A tyrosine set in a β-strand, flanked by nonpolar and charged neighbors, marks the binding site on this CHRD domain-containing protein from Pedobacter. The partner is a minibinder of 84 residues. All structures and binding outcomes described here come from computational prediction, and none has been measured.

Target sequence: MPVLALLFFSACKKEVYTSEIYIRKQWKVDLSAAKITPTIAGRTDHAVAVLYLMDNNELHYDVYFDQPLQNGDVPGAVKINLGAAGANGAVLIDLKNPAFDTNRESKGSLIIDAQTANALTNQSNYLVVVSQQQAAGLVRGQVNN

Starting binder sequence: QRSRESRESASRMFRLFRDIIRGADPEIAEILLSLLNNGTMYLRVVEKDDDTVEFRLSVEKDGKRRKYVLTYNKKTGKKDLKEV

Backbone model:
């Protein structure tokens, strides 16, 4: 009965600590064509945006269409703008054209300044994705109400 | 230079965590995203062995702190979420 061998194996195992990560705030945003202002006709597209704001003001984003875009449309620019639901406002964060892959997903990160991070967490703002066919916006959802 | 190297390592591990959540089965993904929504999170990444990574989460929300461990097996792709 090799009890000693079992104890040695247990004593030799140690956890390897690799990373500590602090997330100030995370959002899951449902994006729909129904929330575009003014109303667009004939579209029922939907997407999801997951945002993570880190303690160093790095903003990580993952934006994906959970179904194929209607009418063979092509997603383009992504912006976060100031504004309450139903209102349009100034650009807060411009992700420009963060290219969507073959899975209809765009992932990335950027450093934002303290004022922008404060606005993202404390002021009403929304995420909008434009498309080739809907240059003013295809899907929208509030990040912060 | 050390703080830059640490930030790069943390960023890499966070991207792994994000990708694992995105690729998780719908039940685990929904639980984690609902848990994290509008909350503050501390994430510790621990490489347990060659095949296993643990993501230890401390989530603070509405004055409550809850702790979870998400275990990821790199060999099989299996993901397991447990409250601790």
């Amino acid at each position: 009965m090799p009890v000693l061998a079992l104890l040695f194996f247990s004593a030799c195992k140690k956890e390897v600590y690799t990373s500590e990560i602090y997330i100030r705030k995370q959002w899951k945003v449902d994006l729909s064509a129904a929330k575009i202002t003014p109303t667009i006709a004939g579209r029922t597209d939907h997407a999801v945006a997951v945002l993570y704001l880190m303690d160093n003001n790095e903003l990580h984003y993952d934006v994906y269409f959970d179904q194929p875009l209607q009418n063979g449309d092509v997603p383009g620019a992504v912006k976060i703008n100031l504004g309450a639901a139903g209102a349009n406002g100034a650009v807060l964060i411009d992700l420009k054209n963060p290219a969507f892959d073959t899975n209809r997903e765009s992932k990335g990160s950027l450093i934002i300044d303290a004022q922008t991070a404060n606005a993202l967490t404390n002021q009403s703002n929304y995420l909008v994705v434009v498309s080739q066919q809907q240059a003013a916006g295809l899907v929208r959802g509030q990040v912060n109400n | 230079q050390r703080s830059r190297e640490s930030r790069e390592s943390a960023s890499r591990m966070f991207r792994l965590f994000r990708d694992i959540i995105r690729g998780a089965d719908p039940e685990i993904a929904e639980i984690l995203l609902s848990l994290l929504n509008n909350g503050t999170m501390y994430l510790r990444v621990v490489e347990k062995d060659d095949d296993t990574v643990e993501f230890r989460l401390s989530v603070e929300k509405d004055g409550k702190r809850r702790k979870y461990v998400l275990t990821y097996n790199k060999k099989t792709g299996k993901k397991d979420l447990k409250e601790v």

That tyrosine is target Y52, and F14 and R18 of the binder's first helix rest against it. The binder's second helix lies by target K28 and V50, while its first strand pairs, backbone to backbone, with the target strand running from S19 to Q26. Each step mutates the template, meaning the best design so far, and is judged against it. Mutations always refer to the binder.

## Step 1: R22M/E30Q

With R22M/E30Q in place, the binder is predicted to underperform the template by a wide margin. In the template, R22 of the first helix lies against target Y64 and forms a salt bridge with target E105, while E30 of the second helix pairs with target K28. Neutral replacements can keep neither bridge. The variant has no reliable bound structure, and the loss cannot be assigned to one mutation.

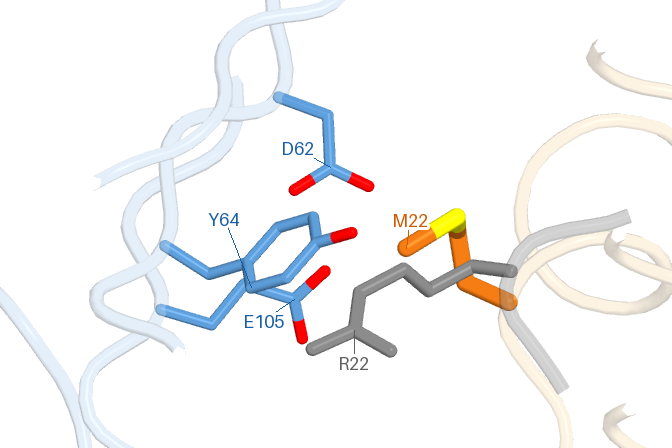
R22M near target D62, Y64 and E105, with the old side chain in gray, the new one in orange and target residues in blue. The close-ups each come from a single predicted structure, whose polar contacts are dashed; the description keeps to bonds found in a majority of the models.

## Step 2: Y42K

Once Y42K is introduced, the design is expected to become a far weaker binder. Y42, on the first strand, hydrogen-bonds to target E20 and rests against both E20 and Y22. Lysine could in principle pair with the glutamate, yet no convincing complex emerges. The broad aromatic surface probably matters more here than a complementary charge.

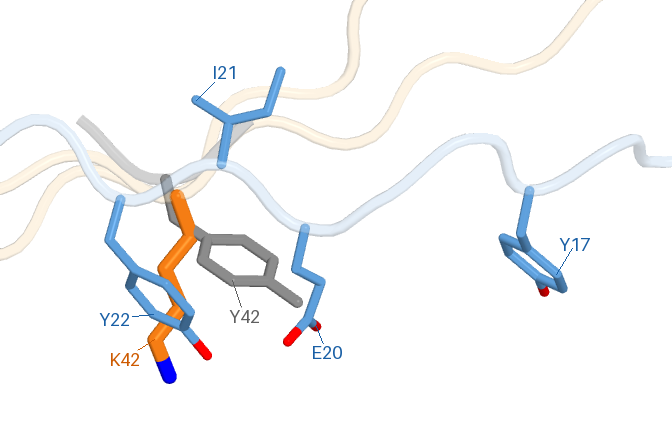
Y42K beside target E20, I21 and Y22.

## Step 3: V45L

Once V45L is in the sequence, predicted affinity is much lower. Binder V45 joins the strand pairing through a backbone hydrogen bond to target S19 and also touches that serine. The leucine variant cannot be placed with confidence. Valine branches at its β-carbon and favors strands, so the longer leucine may fit poorly or weaken the pairing.

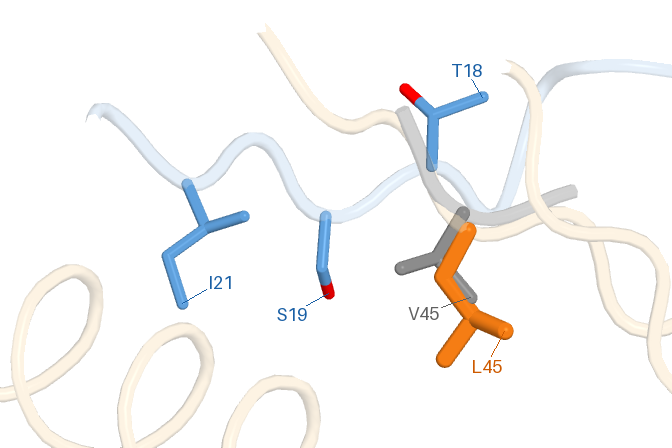
V45L beside target T18, S19 and I21.

## Step 4: R22F/R44N

Following R22F/R44N, the modelled complex is far less stable. Binder R22 gives up the charge that pairs with target E105, and R44 on the first strand gives up the one that pairs with target E20. Phenylalanine might have stacked on target Y64, but there is no dependable structure to show it. Either mutation, or both, could be responsible.

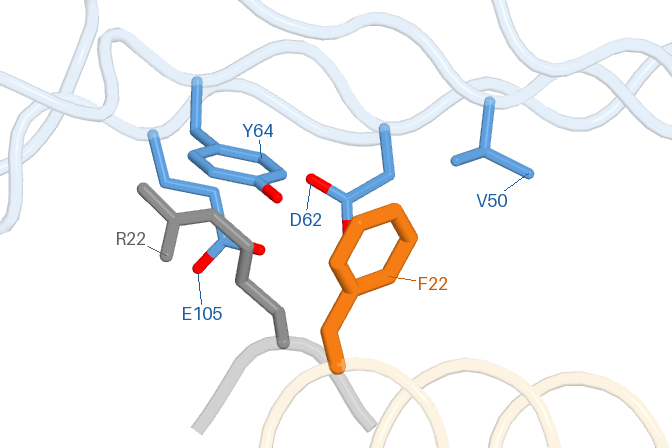
R22F near target D62, Y64 and E105.

## Step 5: S11R/T40S

Within the binder, the S11R/T40S change increases predicted affinity for the target. S11, in the first helix, only grazes target E58 and H60, whereas the longer arginine forms a salt bridge with E58. On the first strand, serine loses the hydrogen bond from T40 to the backbone of target R24 but nestles against target Y22 and R24. Binder F14 also loses touch with target I21, and binder Y42 with target E20. The pair, whose contributions are not separated, enters the template.

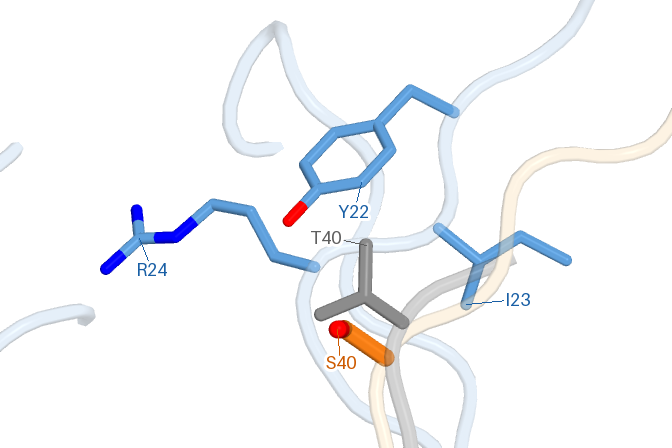
T40S beside target Y22, I23 and R24.

## Step 6: R11K

With R11K in place, the binder is predicted to roughly match the template. Lysine keeps the positive charge but hardly reaches target E58, and the salt bridge disappears. Elsewhere, binder R22 settles against target E105. The bridge to E58 thus seems dispensable, a caution against crediting it with the previous gain. The template keeps R11.

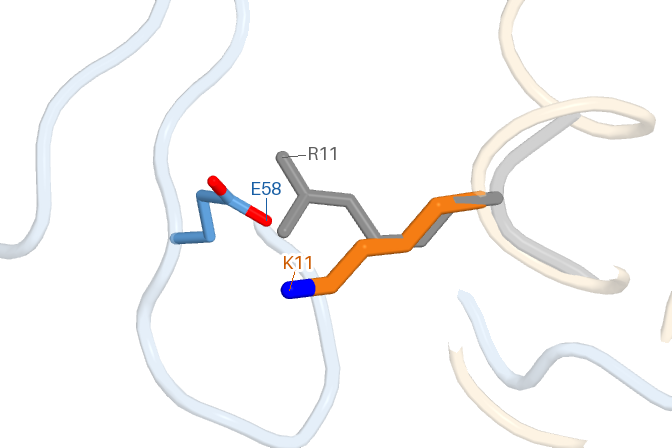
R11K near target E58.

## Step 7: A10G/R56T

Once A10G/R56T is introduced, the design is expected to be neither a tighter nor a weaker binder. Alanine and glycine at this first-helix position both just brush target S19 and I21, and position 56, on the second strand, makes no lasting target contact with either side chain. Binder Y42 regains its contacts with target E20 without evident benefit. Neither mutation is kept.

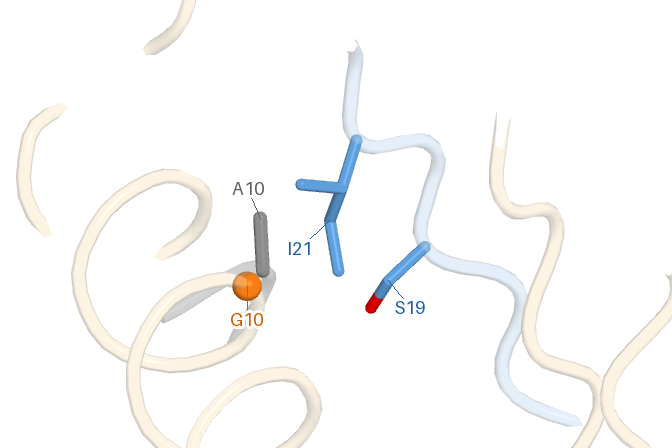
A10G near target S19 and I21.

## Step 8: S6G/K48R

Once S6G/K48R is in the sequence, computed affinity is essentially unchanged. Position 6 of the first helix stays clear of the target. On the first strand, R48 skims target V16 where lysine had no steady contact, and binder D49 comes to lie against target K14. Such peripheral contacts appear to count for little, and the template stands.

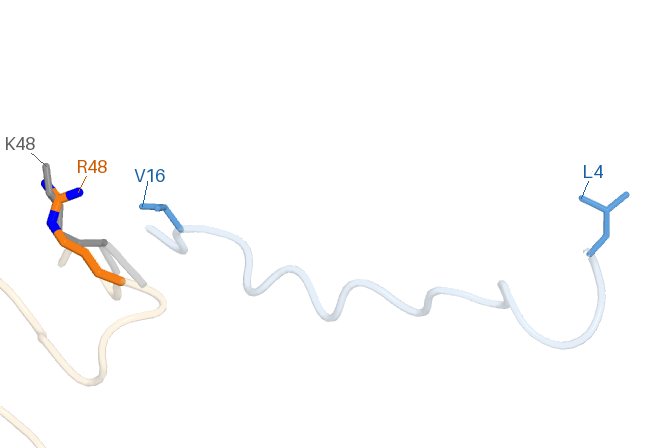
K48R near target L4 and V16.

## Step 9: S40I/V45R

Following S40I/V45R, the complex is predicted to be much less stable. Both mutations fall on the pairing strand, where S40 lies against target Y22 and R24 and V45 bonds to the backbone of target S19. Both add bulk, and no trustworthy binding mode is found. Since V45L alone was damaging, arginine at 45 is a plausible cause, though I40 may contribute.

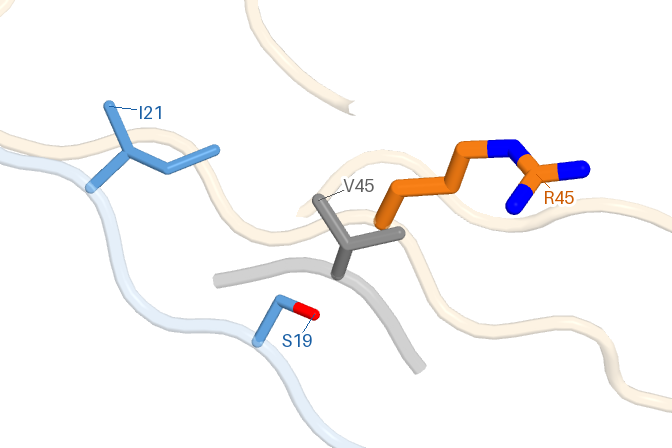
V45R near target S19 and I21, with the variant laid onto the earlier design's pose.

## Step 10: S9H/S34N

Within the binder, the S9H/S34N change raises the computed affinity. In the first helix, S9 hydrogen-bonds to target Y17, and histidine trades that bond for packing against the tyrosine. In the second helix, S34 has no steady partner, but the longer asparagine hydrogen-bonds to target K28. Either the ring contact or the new bond could explain the gain, and both mutations join the template.

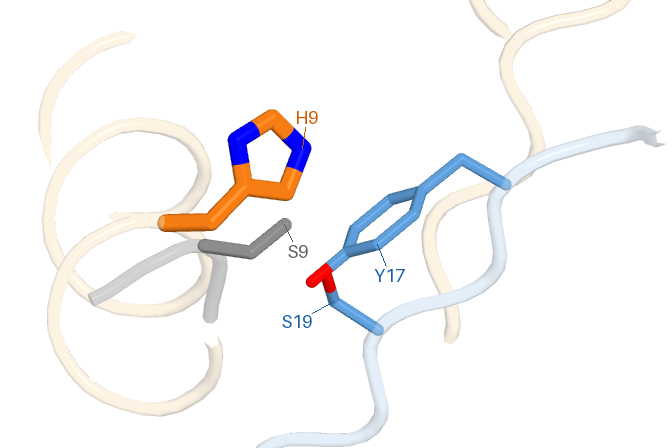
S9H beside target Y17 and S19.

## Step 11: N34W/G39D

With N34W/G39D in place, the binder is predicted to fall far short of the template. Tryptophan loses the hydrogen bond to target K28 and finds no substitute. G39, on the first strand, shares a backbone hydrogen bond with target Q26, whereas aspartate only skims target R24, K25 and Q26. The salt bridge from binder E30 to target K28 also breaks, and new contacts on the first helix do not compensate. Glycine may permit a backbone shape that aspartate resists, but its role is not isolated.

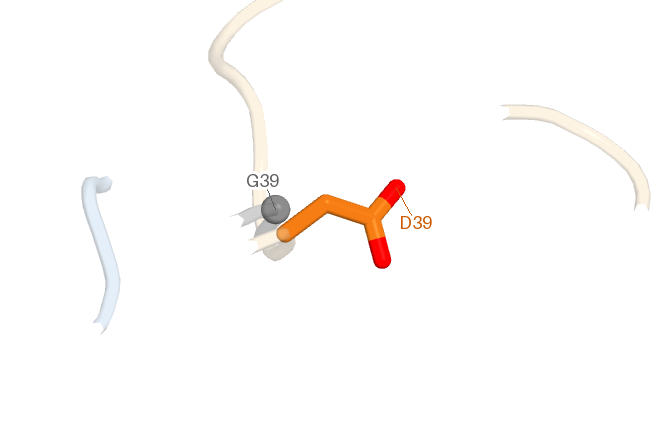
G39D, with no target residue close enough to be drawn.

## Step 12: E30R/V45D

Once E30R/V45D is introduced, the design becomes a much weaker binder in the prediction. E30R puts a positive charge where the binder paired with target K28. V45D puts a charged residue that is poorly suited to strands opposite target S19. Repulsion and disturbed pairing are both reasonable explanations, but the bound structure is too uncertain to distinguish them.

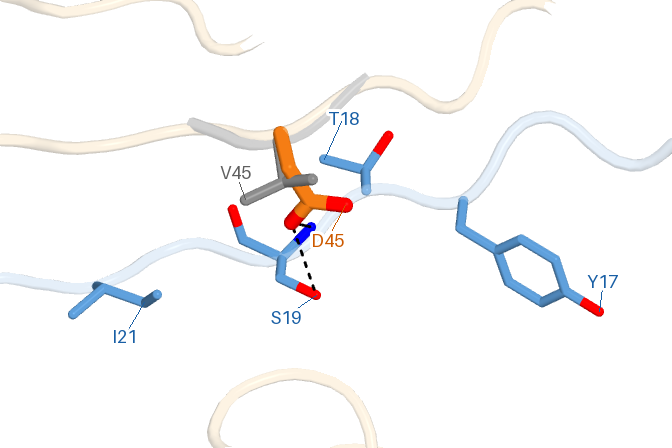
V45D near target Y17, T18, S19 and I21.

## Step 13: R22L

Once R22L is in the sequence, expected affinity is lower. Leucine still lies against target Y64 and also touches target D62, but it cannot form the salt bridge to target E105. Farther off, binder H9 and V45 lose their packing on target Y17 and S19, while binder F14 regains target I21. This single mutation suggests that nonpolar contact cannot replace arginine's charge here, consistent with the methionine and phenylalanine variants.

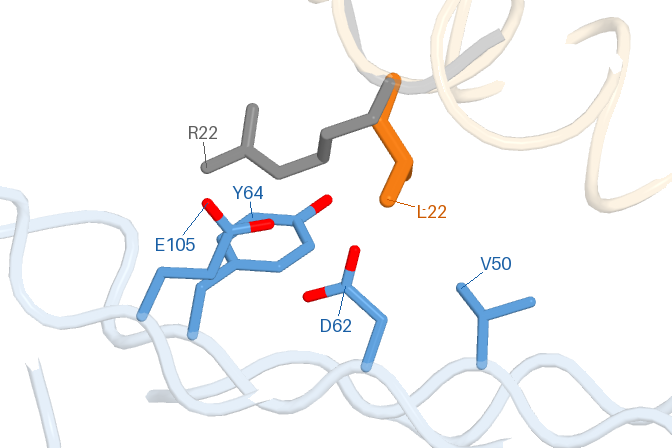
R22L near target D62, Y64 and E105.

## Step 14: A29R

Following A29R, the modelled complex is more stable. Alanine in the second helix makes no lasting target contact. Arginine lies against target Y64, hydrogen-bonds to it and forms a salt bridge with target D66. Binder R18 and R22 gain bridges to target D62 and D66 respectively, and binder H9 bonds to target S19, although some contacts along the paired strands lapse. A long cationic side chain appears well matched to this tyrosine and its acidic neighbors. R29 enters the template.

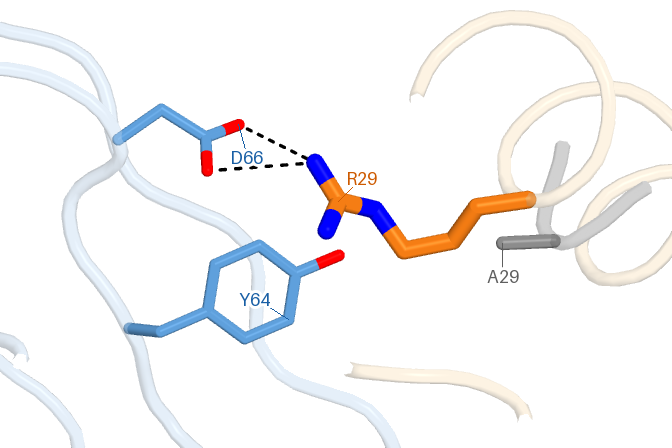
A29R beside target Y64 and D66.

## Step 15: N37D

Within the binder, the N37D change leaves predicted affinity about the same. In the loop before the first strand, aspartate does what asparagine does, resting against target W27 and K28 and hydrogen-bonding to the K28 backbone. Binder S40 slips off target Y22. The similar shape seems to suffice, with no evident gain from the charge, and N37 stays.

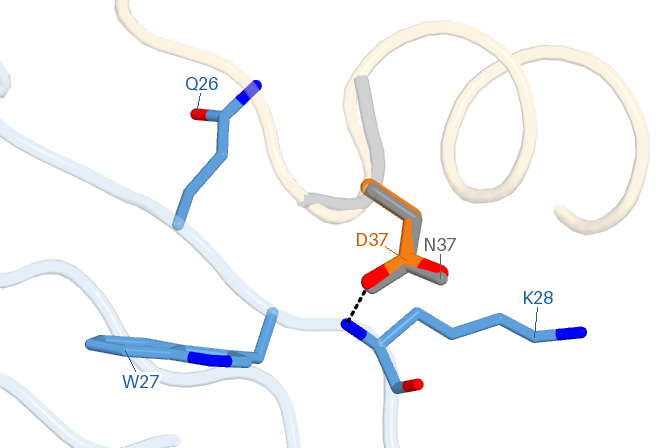
N37D beside target Q26, W27 and K28.

## Step 16: R29P/N37G

With R29P/N37G in place, the binder is predicted to perform far worse than the template. Proline abandons target Y64 and D66 and may distort the second helix. Glycine makes a backbone hydrogen bond to target Q26 but loses the contacts with target W27 and K28. The bridges from binder R18 to target D62 and binder R22 to target D66 also vanish. Step 14 makes the loss of R29 a likely contributor, though both mutations may matter.

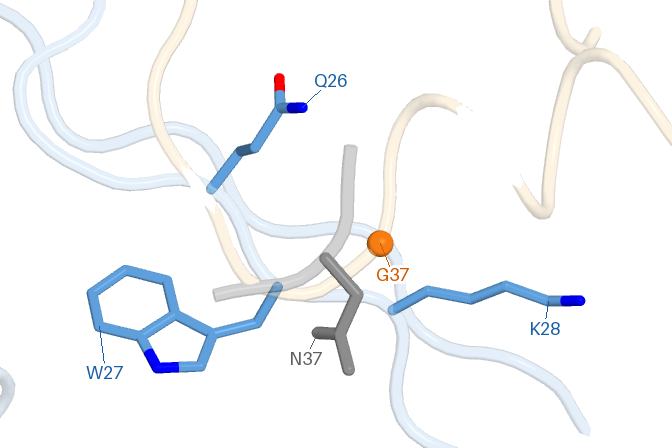
N37G near target Q26, W27 and K28.

## The resulting design

The best design is the template from step 14, carrying S9H/S11R/A29R/S34N/T40S. It is predicted to bind far better than the starting binder, and its interface is modelled with confidence.

Final binder sequence: QRSRESREHARRMFRLFRDIIRGADPEIREILLNLLNNGSMYLRVVEKDDDTVEFRLSVEKDGKRRKYVLTYNKKTGKKDLKEV

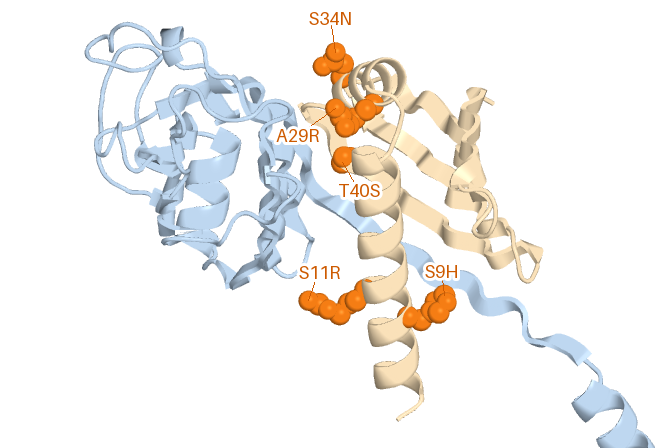
The final complex, with the target in pale blue, the binder in pale orange and side chains that differ from the start as orange spheres.

## What the target wants

The predictions favor a binder strand that pairs with the target backbone from Y17 to Q26. On that strand they prefer a compact valine at 45 and an aromatic ring at 42, against target Y22. Small residues at 39 and 40 accompany the best designs, although neither position was varied alone. Binder F14 covers target I23, Y52, M54 and H60, and binder L33 covers target K28 and V50, but these nonpolar contacts were never mutated.

The predictions also favor arginines at binder positions 22 and 29, which combine packing on target Y64 with salt bridges to target D66 and, for R22, E105. Binder R18 adds a bridge to target D62. Target K28 is best served by acidic or polar partners, here E30 and N34, with asparagine or aspartate at 37. Histidine at 9 meets target Y17, although its benefit is entangled with that of N34.

The changes to avoid are nonpolar residues at binder position 22, lysine at 42, longer or charged side chains at 45, and probably proline at 29 or loss of the acid at 30. Positions 6, 10, 11, 48 and 56 appear tolerant of the substitutions tried.